Engineer: What is the target?

Analyst: A conserved protein from Alphaproteobacteria, or possibly one domain of it.

Engineer: The binder is an antibody Fv, numbered sequentially along each chain.

Target: MDGHLKETEFQDAGLTAQSIVGEVMRRHPATLPVFLRRHMHCPGCPMAPFMTLAEAAENYRTDLGALLAELNAACR

Starting design: VH: EVQLQQSGPELVKPGASVKMSCKASGYTFTDYFMNWVKQSHGKSLEWIGRIVPKAGATFYNQKFKGKATLTVDKSSRTAHMELRSLTSADSALYFCVRQGIRYEYYDTYWGQGTTVTVSS VL: DILLTQSPAILSVSPGERVSFSCRASQSVNNELHWYQQRTNGSPRLVIKYASTLASGIPSRFSGSGSGTDFTLSINSVESEDIADYYCQQLYSATHTFGGGTKLEIK

Where is the site?

Analyst: It spans loop residues T16 to I20, M47 and T52, and helical residues including E23, R27, F50, E55, E58 and L64. All structures and outcomes here are model predictions, not experimental results.

Engineer: Heavy F33 lies against target I20 and T52, and heavy F59 against E55. What happens to binding if we go with heavy F33N/F59I?

Analyst: It is predicted to get much weaker, with no reliable pose. Losing two aromatic rings may remove too much contact surface. We keep the starting design.

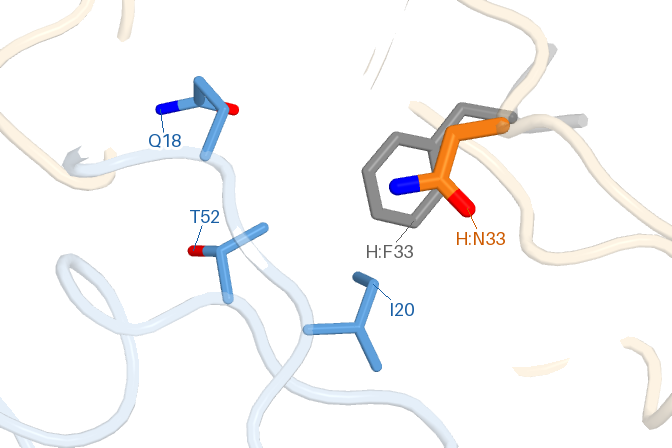
Heavy F33N near target Q18, I20 and T52, with the old side chain gray, the new orange and the target blue. In every panel, a dashed line is a polar contact in that particular model; a bond that most other predictions lack is treated as absent in the text.

Engineer: Heavy Y103 only grazes target R27. After heavy Y103K, how well does this binder bind?

Analyst: Better, the model predicts, so this becomes the working design. The lysine rests against target T16, and that added contact may explain the gain.

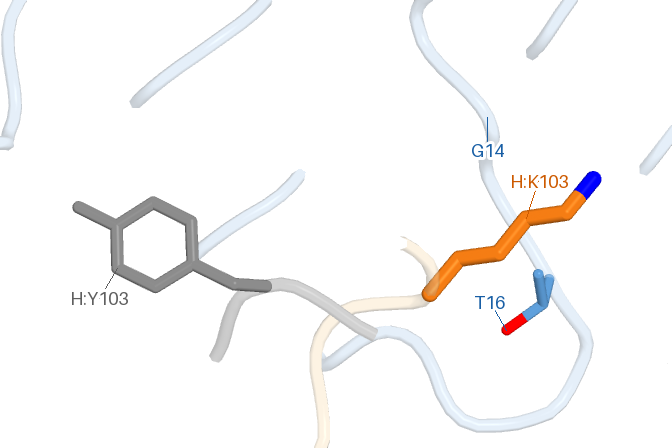
Heavy Y103K with target G14 and T16, the old binder overlaid on the new pose.

Engineer: Back to heavy F33, against target I20 and T52, and heavy F59, against E55. Is binding worse or better with heavy F33M/F59Y?

Analyst: Better, by prediction, and both carry forward. M33 touches T52, while Y59 keeps the E55 contact and hydrogen-bonds to target E58. The added hydroxyl plausibly helps, though its effect isn't isolated.

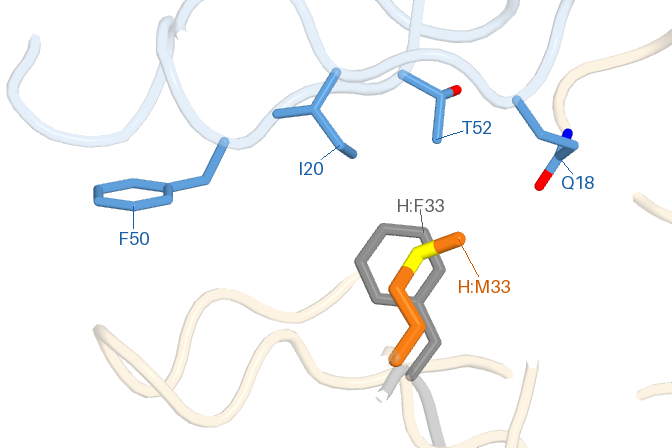
Heavy F33M beside target I20, F50 and T52.

Engineer: Heavy M33 touches target T52, heavy V52 touches F50, and heavy Y59 meets E55 and E58. What's the likely effect of heavy M33L/V52Y/Y59F?

Analyst: A large predicted loss, with no dependable pose. Phenylalanine cannot make the E58 hydrogen bond, but any of the three could be responsible.

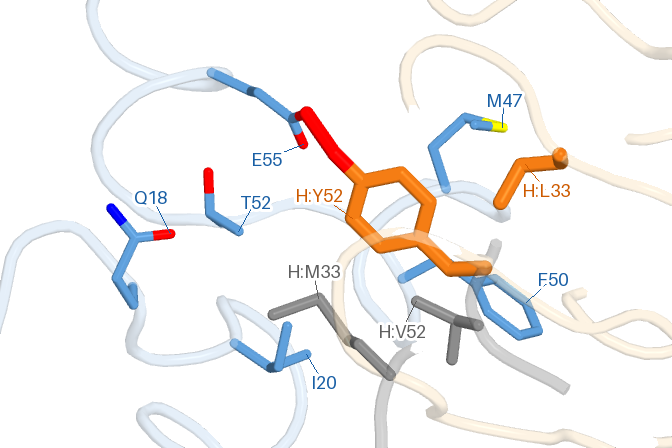
Heavy V52Y and M33L among target I20, F50 and T52.

Engineer: Heavy V52 and A57 flank target F50, and light L91 contacts Q18, including a backbone hydrogen bond. What if we go with heavy V52Y/A57Q and light L91R?

Analyst: Predicted binding improves, and all three join the working design. Y52 and Q57 lie against F50, Q57 also reaches M47, and R91 keeps both Q18 interactions. Heavy Y106 picks up T16 as heavy K103 leaves it, and heavy M33 lets go of T52. Fuller coverage of hydrophobic F50 and M47 may help, but no mutation earns individual credit.

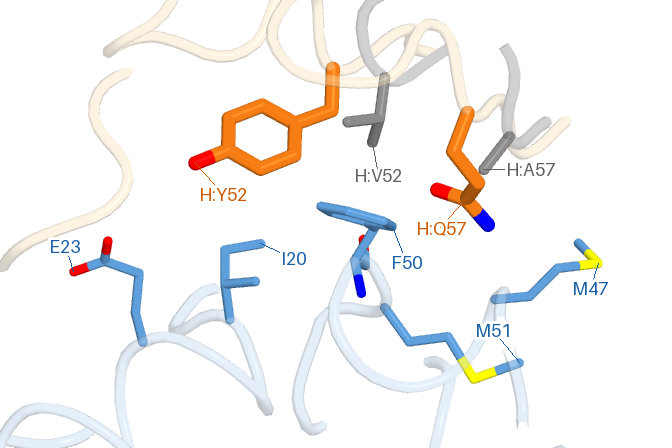
Heavy A57Q and V52Y around target M47 and F50.

Engineer: Light Y50 rests on target T16. After light Y50N, how well does it bind?

Analyst: Less well, by prediction. Asparagine makes no lasting contact, and heavy R102 loses its salt bridge to target E23. The ring probably provides reach that the shorter amide lacks.

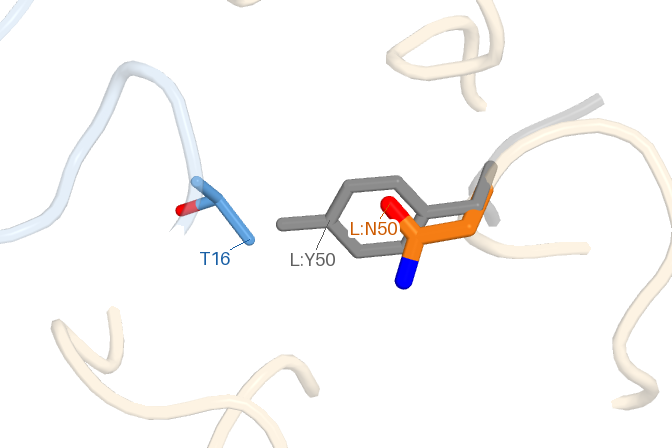
Light Y50N beside target T16.

Engineer: Heavy M33 now touches target I20. Light E32 contacts T16 and A17 and hydrogen-bonds to the A17 backbone. Worse or better with heavy M33Y and light E32D?

Analyst: Far worse in the model. Y33 contacts I20 and T52 and bonds to the F50 backbone, and heavy K103 regains T16, but D32 only brushes A17. Aspartate, one carbon shorter, may fall short of the loop, though the tyrosine could also contribute.

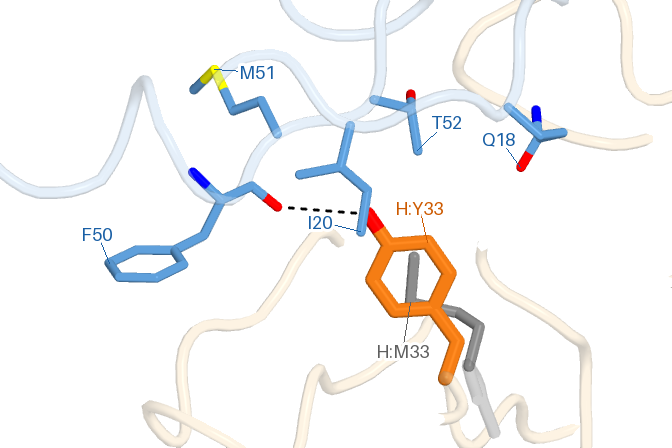
Heavy M33Y near target I20, F50 and T52.

Engineer: Heavy R102 pairs with target E23 and touches R27, close to the positive charges of both R26 and R27. Heavy E104 has no stable partner, and light R91 holds Q18. What's the likely effect of heavy R102Y/E104D and light R91S?

Analyst: A steep predicted loss, and the pose becomes uncertain. Tyrosine cannot form the E23 salt bridge, which may be part of the reason.

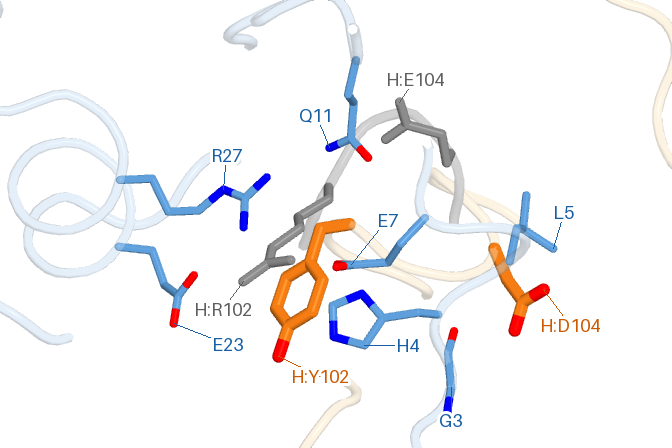
Heavy R102Y and E104D near target E23 and R27, overlaid on the earlier pose.

Engineer: Heavy R102 has that E23 bridge, while light Y92 touches target L64 and bonds to the G65 backbone. What happens with heavy R102H and light Y92N?

Analyst: Binding is expected to weaken. H102 touches and hydrogen-bonds to R27 but gives up the bridge, and N92 only skims A17, A54 and L64. Heavy Y59 loses E58 and light E32 loses T16. New contacts from heavy Q99 to Q18 and light A94 to E58 apparently don't compensate.

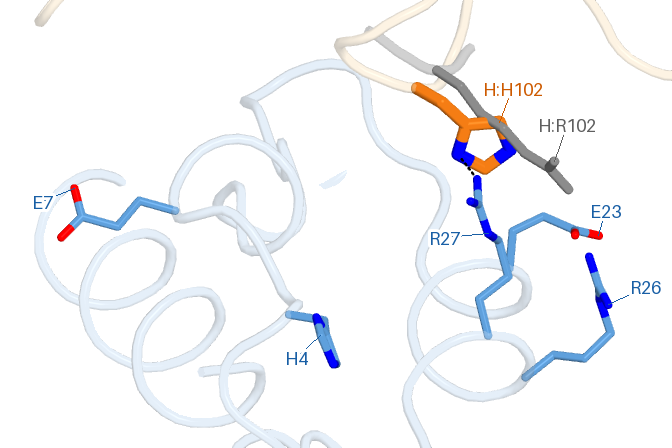
Heavy R102H beside target E23, R26 and R27.

Engineer: Heavy D31 makes no consistent contact, and light R91 sits against target Q18. After heavy D31S and light R91Y, how well does it bind?

Analyst: Much less well, the model suggests, with no trustworthy pose. A bulky ring may crowd Q18, though D31S isn't ruled out.

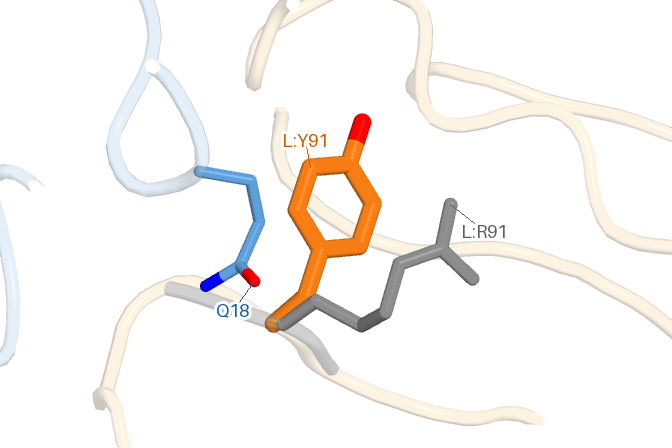
Light R91Y beside target Q18, overlaid on the earlier pose.

Engineer: Heavy Y52 lies against target F50. Is binding worse or better with heavy Y52K?

Analyst: Predicted to be far worse. Lysine hardly reaches I20 or F50, and the pose shifts. Heavy R50 and A55 lose F50, and heavy M33 loses I20. Both valine and tyrosine settle against F50, so this spot probably prefers uncharged, nonpolar surface.

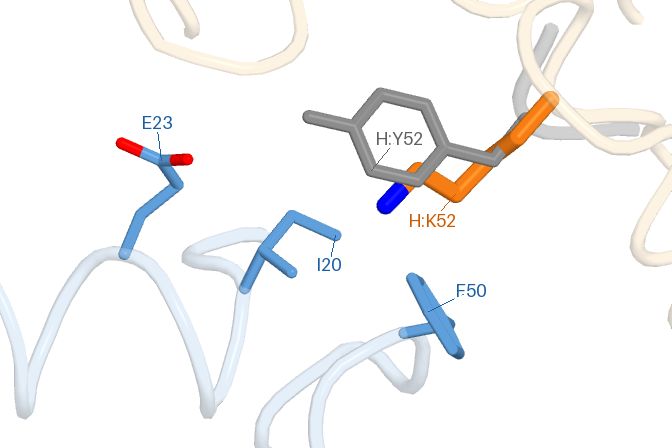
Heavy Y52K near target I20, E23 and F50.

Engineer: Heavy R102 bridges to target E23, heavy Y105 has no regular contact, and light R91 holds Q18. What's the likely effect of heavy R102Y/Y105E and light R91S?

Analyst: A predicted loss. Y102 hydrogen-bonds to E23 and touches R27, E105 finds no partner, and S91 preserves both Q18 interactions. Heavy Y106 comes off T16. Trading a salt bridge for a hydrogen bond may cost something. R102Y and R91S keep a pose here, so they alone probably don't explain the larger drop alongside E104D.

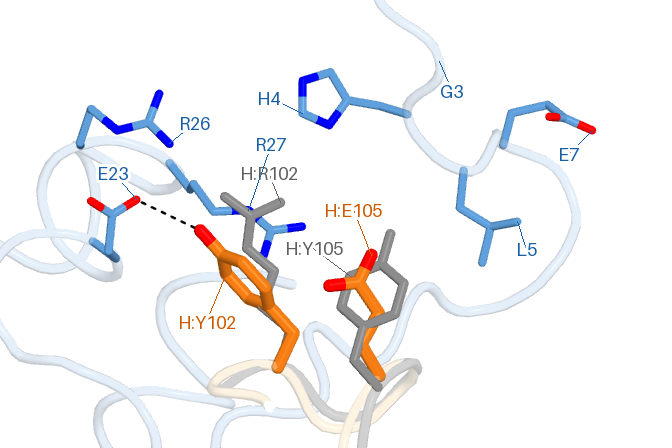
Heavy R102Y and Y105E with target E23, R26 and R27.

Engineer: Heavy G26 has no lasting contact with the target. What happens if we go with heavy G26D?

Analyst: Predicted binding is roughly unchanged, so the working design stays. Heavy K103 regains T16, but D26 stays out of the interface, which probably makes it harmless.

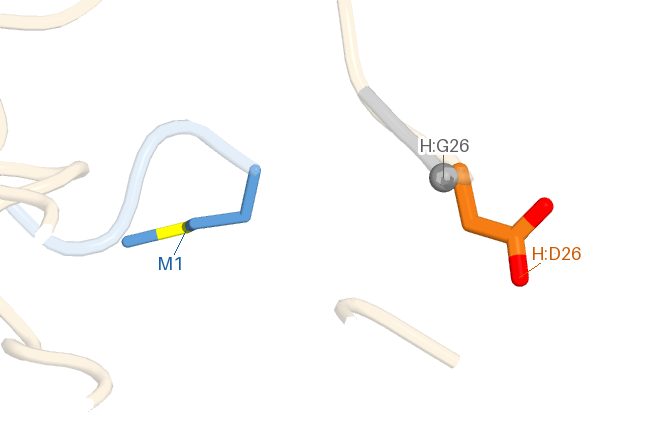
Heavy G26D with target M1.

Engineer: Heavy Y52 touches target F50, heavy Y106 touches and hydrogen-bonds to T16, and light A94 meets E55. After heavy Y52R/Y106V and light A94E, how well does it bind?

Analyst: Far less well by prediction, with no clear pose. Arginine puts charge beside F50, as lysine does, and glutamate could repel E55. Their separate effects are unknown.

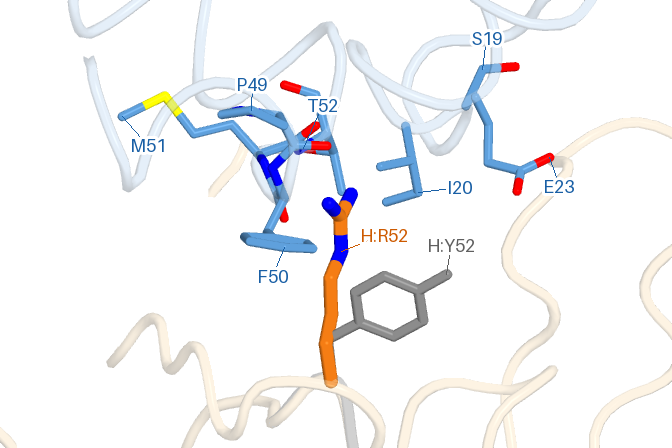
Heavy Y52R near target I20 and F50, overlaid on the earlier pose.

Engineer: Heavy R50 bonds to the backbone of target F50 and forms a salt bridge with E55. Heavy A55 nestles against F50. Worse or better with heavy R50Y/A55L?

Analyst: Much worse in the prediction, and no convincing pose emerges. Tyrosine cannot balance the charge on E55, and leucine may be too large for the space.

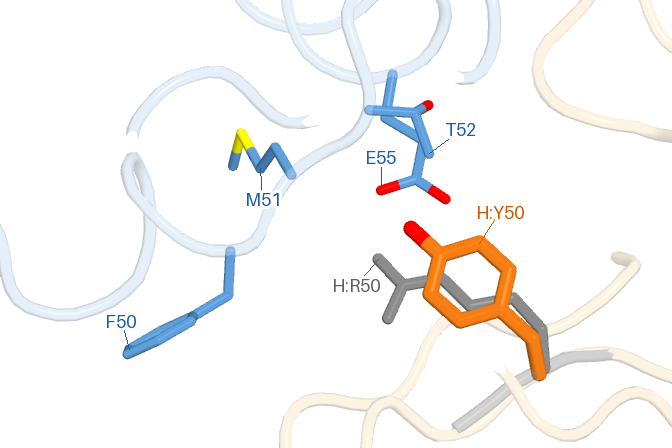
Heavy R50Y near target F50 and E55, overlaid on the earlier pose.

Engineer: Heavy Y106 has its contact and hydrogen bond with target T16. What's the likely effect of heavy Y106E?

Analyst: No real predicted change, so we keep the tyrosine. E106 loses T16, but heavy K103 returns to it, possibly making up the difference.

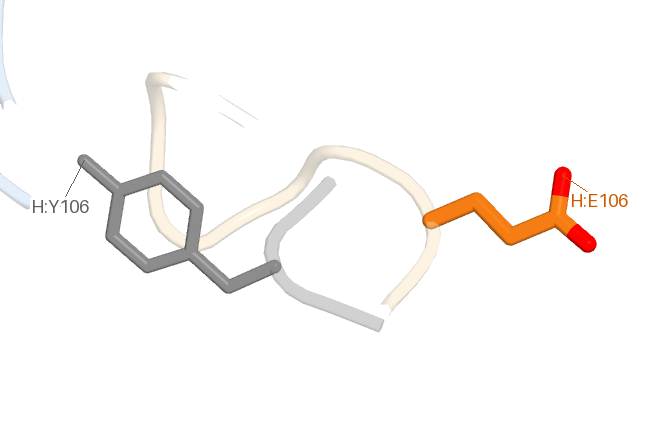
Heavy Y106E, with the old binder overlaid on the new pose.

Engineer: Which design comes out best overall?

Analyst: The one carrying heavy F33M/V52Y/A57Q/F59Y/Y103K and light L91R. It is predicted to bind far better than the start, with a confidently modelled interface.

Final design: VH: EVQLQQSGPELVKPGASVKMSCKASGYTFTDYMMNWVKQSHGKSLEWIGRIYPKAGQTYYNQKFKGKATLTVDKSSRTAHMELRSLTSADSALYFCVRQGIRKEYYDTYWGQGTTVTVSS VL: DILLTQSPAILSVSPGERVSFSCRASQSVNNELHWYQQRTNGSPRLVIKYASTLASGIPSRFSGSGSGTDFTLSINSVESEDIADYYCQQRYSATHTFGGGTKLEIK

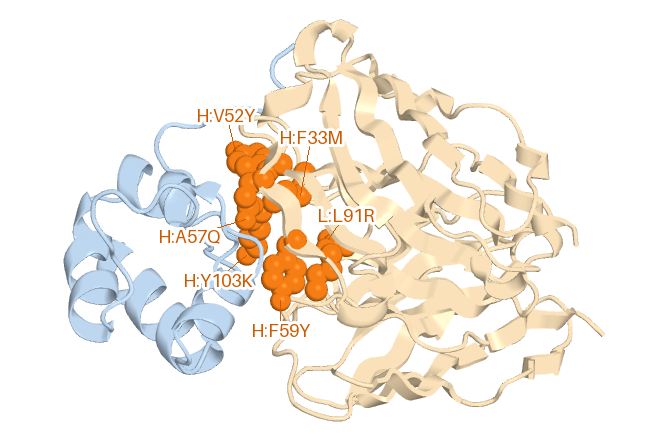
The final complex, target pale blue and binder pale orange, with mutated side chains as orange spheres.

Engineer: So what does this target want from a binder?

Analyst: The predictions favor uncharged coverage of target F50 and M47, from tyrosine at heavy 52, alanine at 55 and glutamine at 57, with heavy M33 and I101 against I20. The target's glutamates take positive partners, heavy R50 for E55 and heavy K54 and R102 for E23, while heavy Y59 offers E58 a hydroxyl.

Along the target loop, they favor light Y50's ring at T16, light E32's reach to A17, and hydrogen bonds to Q18 from heavy Q99, light H96 and the backbone of light 91. Light Y92 covers L64. Heavy 26 and 106 look tolerant.

The clearest things to avoid are positive charge at heavy 52 and swapping light Y50 for a short amide. On evidence from combined mutations only, the predictions also disfavor shortening light E32 or Y92, a ring at light 91, an acid at light 94, and replacing heavy R50 or R102.